Designing a minibinder against a Eubacteriales N-acetyltransferase

The site on this N-acetyltransferase from Eubacteriales poses a problem of mixed chemistry. Aromatic side chains, exposed backbone and charges of both signs lie close together, and a binder must cover the nonpolar surfaces while compensating for the water it strips from polar groups. All structures and binding effects here are predicted by computation, not measured.

Target: MEWNVEENRLYSQEENGELIAEATFERKENGDININHVYVNPKMRGQSLADKTMKAMVDYLREEGCKATATCTYADSWFDKNKELCKDILSKYKEM

Starting binder, 84 residues: MIEIEIAIDNKFYDFEVDGNIFDAAEALIKEAKELSSDKYSSIDFKDEDNIEPSYSKDGRDYFEFSGIDLDTGEPVFLGRIKLR

Here is the predicted structure of the unmutated complex.
Amino acid sequence: MEWNVEENRLYSQEENGELIAEATFERKENGDININHVYVNPKMRGQSLADKTMKAMVDYLREEGCKATATCTYADSWFDKNKELCKDILSKYKEM
Amino acid sequence: MIEIEIAIDNKFYDFEVDGNIFDAAEALIKEAKELSSDKYSSIDFKDEDNIEPSYSKDGRDYFEFSGIDLDTGEPVFLGRIKLR
């Protein structure tokens, strides 16, 4: 599964251009990245695609040397579940 | 508190769970197995990571949970998790 990164999104597409999954985010003034939305194509449910999207976001955060917050409910819950694995990239500074 | 609605055989079951959406997914799996054990004997329920965000017509966020039918490889809708 290939991931593409743009300024405010990380996403994967089918060969025909159909969007498979996406996380959108924004850079905060302190340099942290806030994940504000996670999308999974409804036709592709049951394949843990939201989990895979978050894992790709973690890889991206580590490559960029950034820390993250999440206003997206899915992403926030996912970080809470995986907080021991994500300790290095979780910001202590949660802004609403 | 997270409100869970399980849709099994056109019946709806509602209850509330302390914790986050993944705790709700565990409760959903447990209840689905208890309510329809014979129907779901070939369905893989064990991966709560199959919970995925969805959106209602009214703009409220839902989280939908699907299992995988081990005989066909196809997703099977199990239920949804609603935020209060």

Every replacement is made in the binder, and each variant is compared with the parent sequence, meaning the best design up to that point.

Consider p.Ile8Val with p.Ser36Ala. Relative to the parent sequence, predicted affinity is greatly raised. Neither position, in the first strand and a loop respectively, holds a steady target contact before or after. Binder Tyr55 gains a hydrogen bond to the backbone of target Val38, but the contacts hardly explain so large an effect. Both replacements are kept.

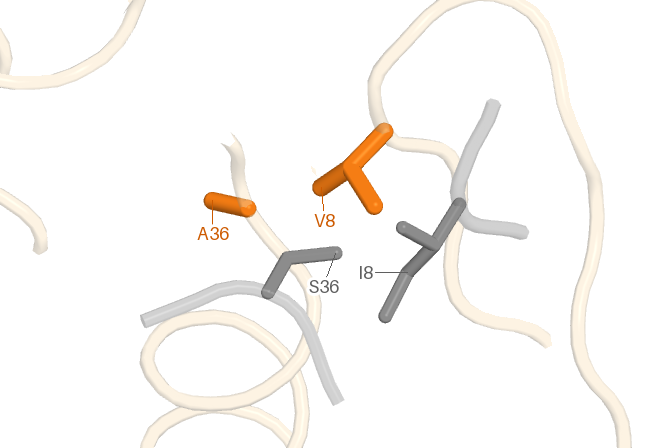
The replacements p.Ile8Val and p.Ser36Ala, with no target residue near enough to draw; close-ups show old side chains gray, new ones orange and target residues blue. The close-ups each come from a single predicted structure, whose polar contacts are dashed; the discussion ignores those that don't recur across predictions.

In the presence of p.Pro53Lys and p.Tyr55Lys, modelled binding appears greatly diminished. In the parent's third strand, Pro53 rests against target Val38 and Tyr74, while Tyr55 lies against target His37 and bonds to the Val38 backbone. The variant has no reliable placement on the target. Flexible, charged lysines are probably poor substitutes for these rings. The parent stays.

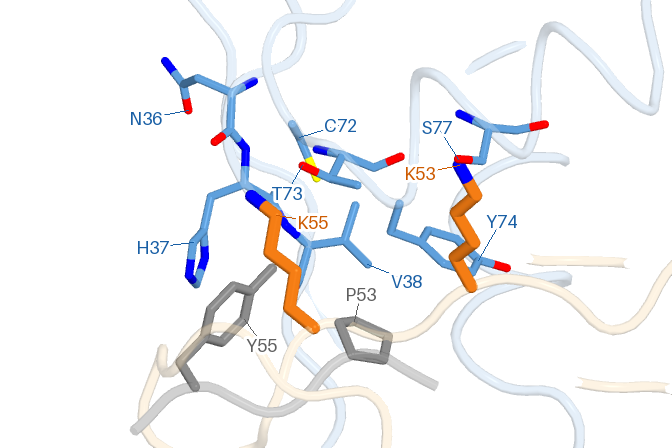
The replacements p.Pro53Lys and p.Tyr55Lys, overlaid on the parent's pose near target His37, Val38 and Tyr74.

Carrying p.Ser66Asp, the binder is predicted to be stronger than its parent. Both serine and aspartate, in the fourth strand, lie against target Arg45. A negative charge plausibly suits that neighbor, although no salt bridge appears. The gain comes even as binder Tyr55 loses its contacts with target His37 and Val38. This variant becomes the parent sequence.

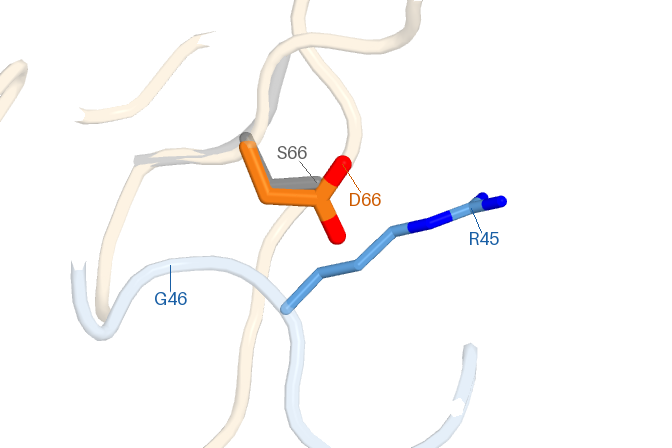
The replacement p.Ser66Asp beside target Arg45 and Gly46.

Consider p.Phe22Val with p.Ile68Val. Predicted affinity is sharply lowered. Binder Phe22, in the first helix, nestles against target Tyr74, Ser77, Trp78 and Lys81, and binder Ile68, in the fourth strand, touches target Gly46. With two valines, no dependable complex forms in the model. Valine probably cannot cover the surface the ring does, though either shortening could contribute. Neither is kept.

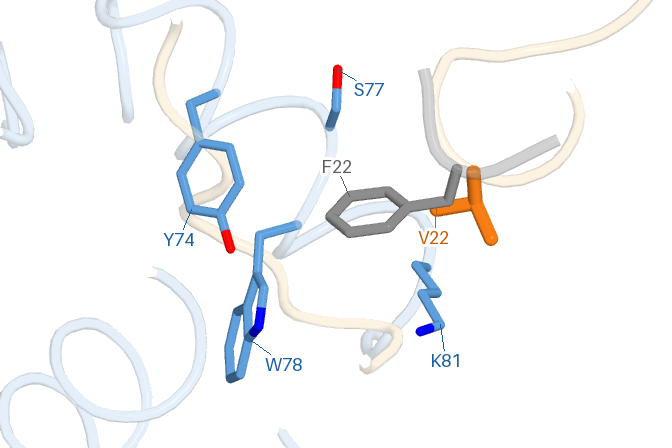
The replacement p.Phe22Val, overlaid on the parent's pose among target Tyr74, Ser77, Trp78 and Lys81.

In the presence of p.Asp49Ala and p.Glu52Arg, computed binding appears much diminished. The binder's loop residue Asp49 forms a salt bridge with target Lys81, though close to the like charge of target Asp51. Binder Glu52, in the third strand, fits against target Val40, Arg45 and Ala50 and hydrogen-bonds to the Leu49 backbone. The variant's position is uncertain. Arginine cannot accept such a bond and may repel Arg45, but its effect is not isolated. The parent stands.

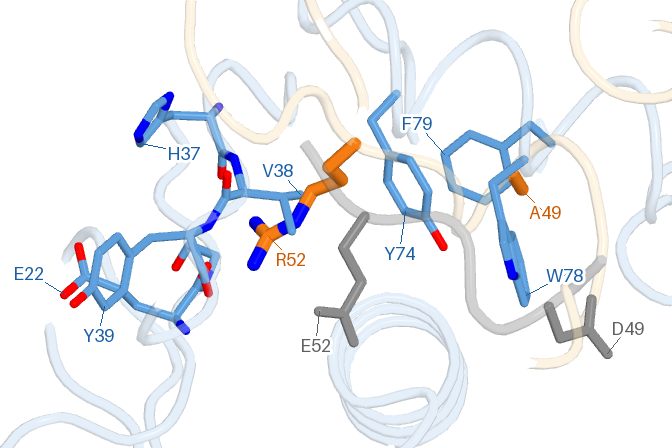
The replacements p.Asp49Ala and p.Glu52Arg, overlaid on the parent's pose with target residues including Val38, Tyr74 and Trp78.

Carrying p.Asn50Leu and p.Ile68Gln, the binder is expected to be far weaker. The parent's loop residue Asn50 hydrogen-bonds to target Ser48 and the backbone of Gln47 and Ser48, and both Asn50 and Ile68 touch target Gly46. The model cannot place the variant with assurance. Leucine has no polar side-chain group to offer this loop, while glutamine may spoil the packing at position 68. Both are dropped.

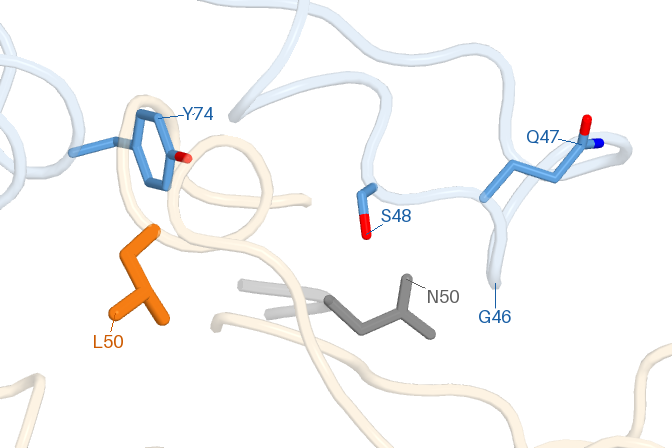
The replacement p.Asn50Leu, overlaid on the parent's pose beside target Gly46, Gln47 and Ser48.

Consider p.Lys46Gly with p.Asp49Asn. Predicted affinity is raised. Binder Lys46, in a loop, only grazes target Gly46, and its glycine successor makes no steady contact. Asn49 still lies against target Asp51 and trades the salt bridge with Lys81 for a hydrogen bond. Relief of repulsion from Asp51 is a reasonable inference, though the glycine may also help. Binder Asn50 loses its backbone bonds to target Gln47 and Ser48. Both replacements enter the parent sequence.

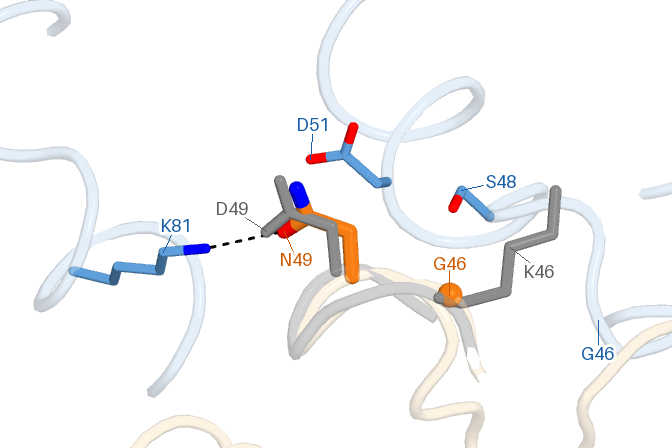
The replacements p.Lys46Gly and p.Asp49Asn near target Gly46, Ser48, Asp51 and Lys81.

In the presence of p.Ile51Val and p.Glu64Ala, modelled binding appears enhanced. Binder loop position 51 just brushes target Ala50 and Tyr74 with either residue. Ala64, in the fourth strand, stays against target Arg45 without glutamate's salt bridge. Binder Asp61 and Leu83 now pack against target Thr73, which Phe63 leaves. An exposed salt bridge may barely repay its cost in lost hydration, but the source of the gain is unclear. Both are carried forward.

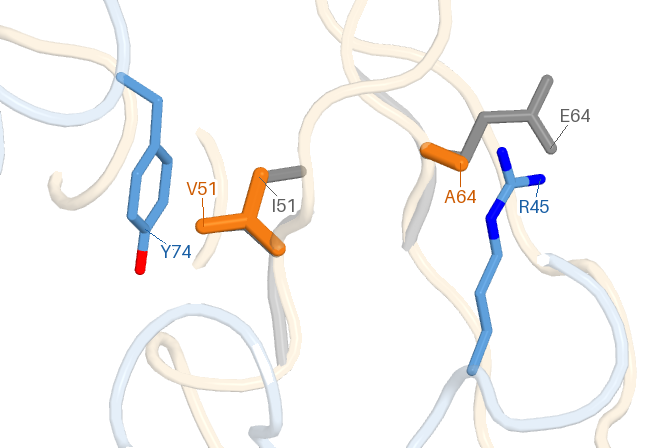
The replacements p.Ile51Val and p.Glu64Ala near target Arg45 and Tyr74.

Carrying p.Asn50Tyr and p.Asp61Leu, the binder is predicted to be much weaker. In this parent, Asn50 hydrogen-bonds to target Ser48 and the Gly46 backbone, and Asp61, in the fourth strand, to target Thr73. No trustworthy arrangement emerges for the variant. Tyrosine may be too bulky for the loop, and leucine cannot reproduce the bond to Thr73. The parent is retained.

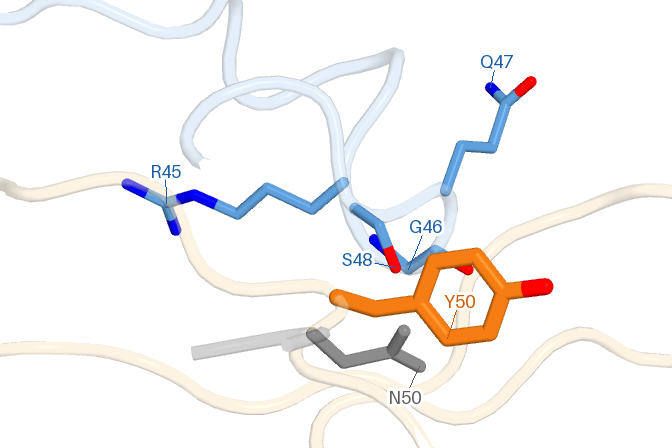
The replacement p.Asn50Tyr, overlaid on the parent's pose beside target Arg45, Gly46, Gln47 and Ser48.

Consider p.Glu48Val with p.Leu83Val. Predicted affinity is neither appreciably raised nor lowered. Binder loop position 48 gives up its salt bridge with target Lys81, and position 83, in the fifth strand, loosens from target Thr73, leaving only glancing contacts. Binder Phe63 takes over packing against Thr73 from Asp61, and binder Asn20 meets target Ser77. The lost contacts seem dispensable or compensated. The parent is unchanged.

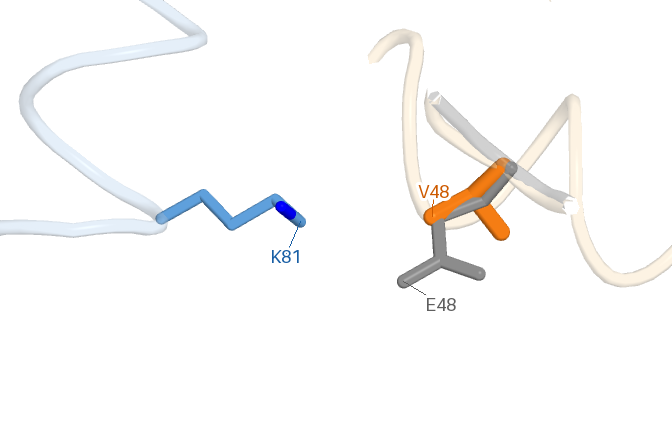
The replacement p.Glu48Val beside target Lys81.

In the presence of p.Asn49Asp and p.Ala64Glu, computed binding appears diminished. These reversions restore salt bridges with target Lys81 and Arg45, but Asp49 again crowds the negative charge of target Asp51, and binder Leu83 leaves target Thr73. The bridges apparently fail to offset the costs of the added charges. The neutral residues stay.

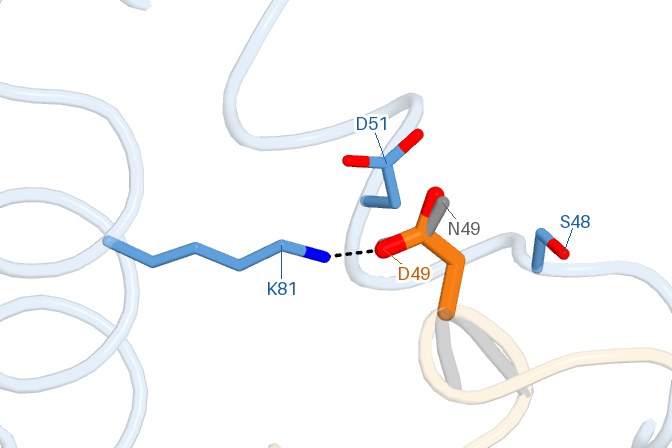
The replacement p.Asn49Asp near target Ser48, Asp51 and Lys81.

Carrying p.Glu48Lys and p.Val51Ala, the binder is expected to be far weaker. The parent's Glu48 pairs with target Lys81, and its Val51 lightly touches target Ala50 and Tyr74. The variant finds no convincing docked position. Since valine at 48 was tolerated, losing the bridge is an unlikely explanation; repulsion between lysines or too little bulk at 51 fits better. Neither replacement is adopted.

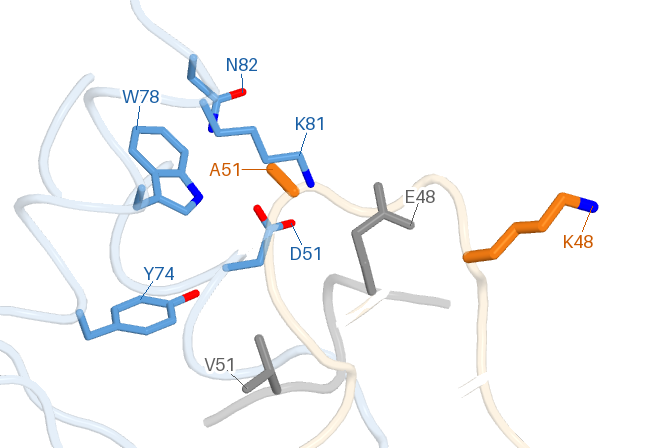
The replacements p.Glu48Lys and p.Val51Ala, overlaid on the parent's pose near target Asp51, Tyr74 and Lys81.

Consider p.Pro53Gln with p.Leu83Tyr. Predicted affinity is lowered. Glutamine gives up proline's close fit to target Val38 and Tyr74, only skimming Cys72, Thr73 and Tyr74, whereas Tyr83 still packs against target Thr73. Binder Glu52 gains a salt bridge with target Arg45 but loses Ala50 and the Leu49 backbone, and binder Asn50 and Phe63 add contacts. Poorer seating of the third strand may explain the decline. The parent stays.

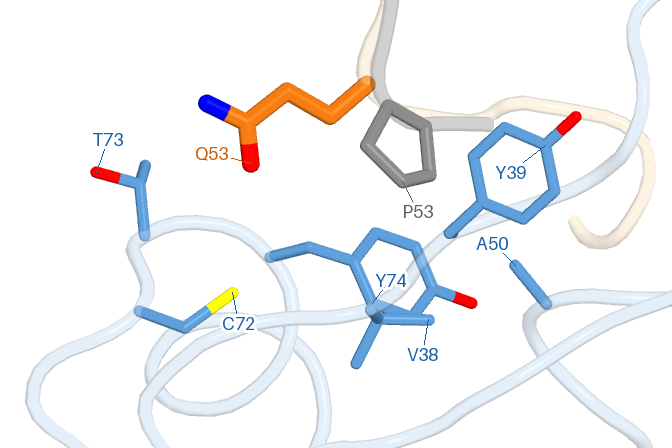
The replacement p.Pro53Gln among target Val38, Cys72, Thr73 and Tyr74.

In the presence of p.Ile21Leu and p.Pro53Lys, modelled binding appears greatly diminished. Binder Ile21, in the first helix, lies against target Tyr74 and Ser77, and Pro53 meets that same tyrosine. The variant cannot be placed reliably. Every variant lacking Pro53 has fared worse, suggesting that its compact nonpolar ring matters, although each carries a second replacement. Both changes are discarded.

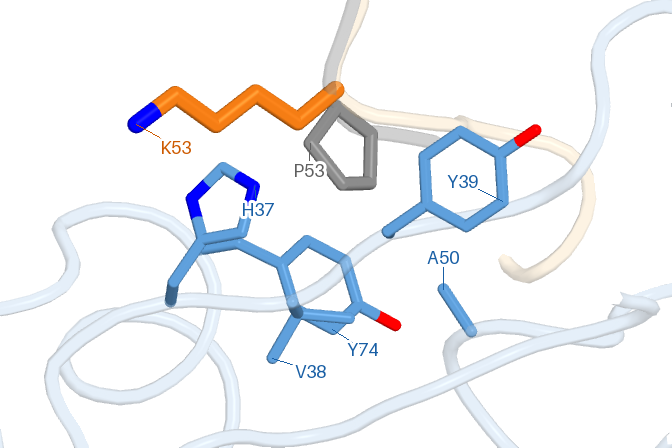
The replacement p.Pro53Lys, overlaid on the parent's pose near target Val38, Ala50 and Tyr74.

Carrying p.Phe22Asp, the binder is predicted to be much weaker. The ring that covered target Tyr74, Ser77, Trp78 and Lys81 is gone, and no credible complex remains. Here the effect belongs to one position. A small charged side chain presumably cannot replace the aromatic packing, even with Lys81 nearby. Phenylalanine is retained.

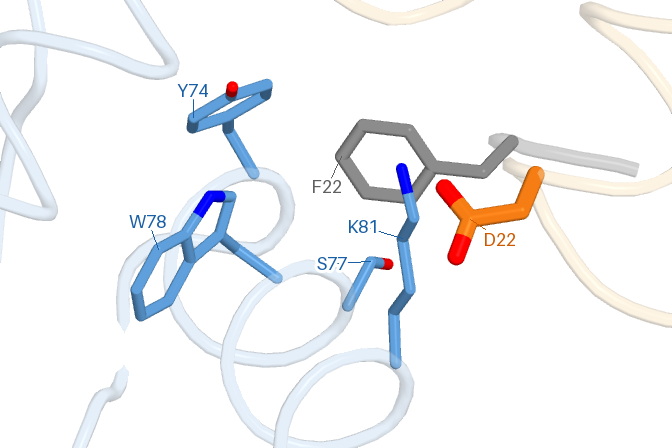
The replacement p.Phe22Asp, overlaid on the parent's pose among target Tyr74, Ser77, Trp78 and Lys81.

Consider p.Phe22Tyr with p.Phe63Leu. Predicted affinity is sharply lowered. Tyr22 keeps target Trp78 and Lys81 but loses Tyr74 and Ser77, while Leu63, in the fourth strand, still meets target Tyr74. Binder Ile21, Glu48 and Asp61 also lose contacts, although Asn49 and Tyr55 gain some. The added hydroxyl may displace the helix, or leucine may support Tyr74 less well. The parent stands.

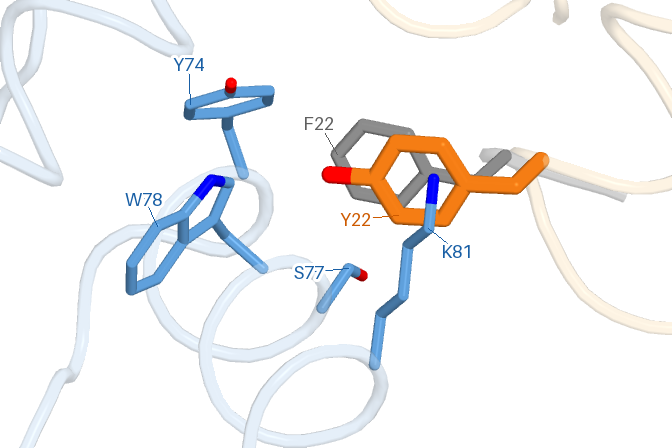
The replacement p.Phe22Tyr beside target Tyr74, Ser77, Trp78 and Lys81.

The best design overall carries p.Ile8Val, p.Ser36Ala, p.Lys46Gly, p.Asp49Asn, p.Ile51Val, p.Glu64Ala and p.Ser66Asp. Its interface is modelled with confidence, and its predicted binding is far better than that of the starting binder.

Final binder: MIEIEIAVDNKFYDFEVDGNIFDAAEALIKEAKELASDKYSSIDFGDENNVEPSYSKDGRDYFAFDGIDLDTGEPVFLGRIKLR

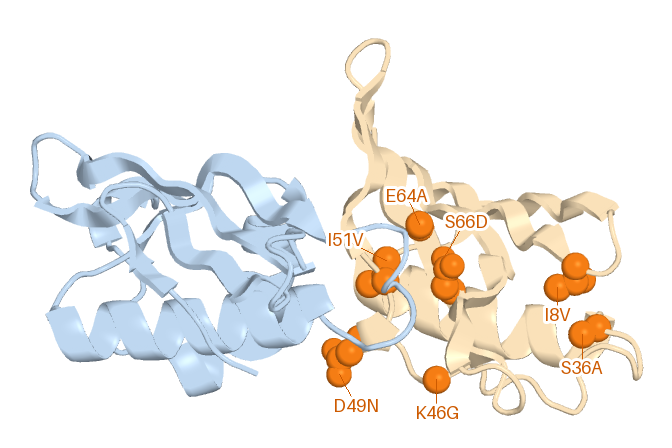
The whole final complex, with the target pale blue, the binder pale orange and side chains that differ from the start as orange spheres.

The predictions favor nonpolar packing around target Tyr74 and Trp78, supplied by binder Phe22 with Ile21, Pro53 and Phe63. Along the target's stretch from Arg45 to Leu49, they favor hydrogen-bonding side chains, Asn50 and Glu52, with Ile68 against Gly46. Near Arg45 they prefer aspartate at binder position 66 and appear to need no salt bridge from position 64. Between target Asp51 and Lys81, they lean toward a neutral amide at binder position 49.

They disfavor shrinking or adding polarity to Phe22, long polar residues at 53, leucine or tyrosine at 50, and positive charges at 48 or 52. Only positions 22 and 66 were changed alone, so the other preferences are inferred from paired replacements. Overall, the predictions favor preserving close packing and hydrogen bonds over adding salt bridges.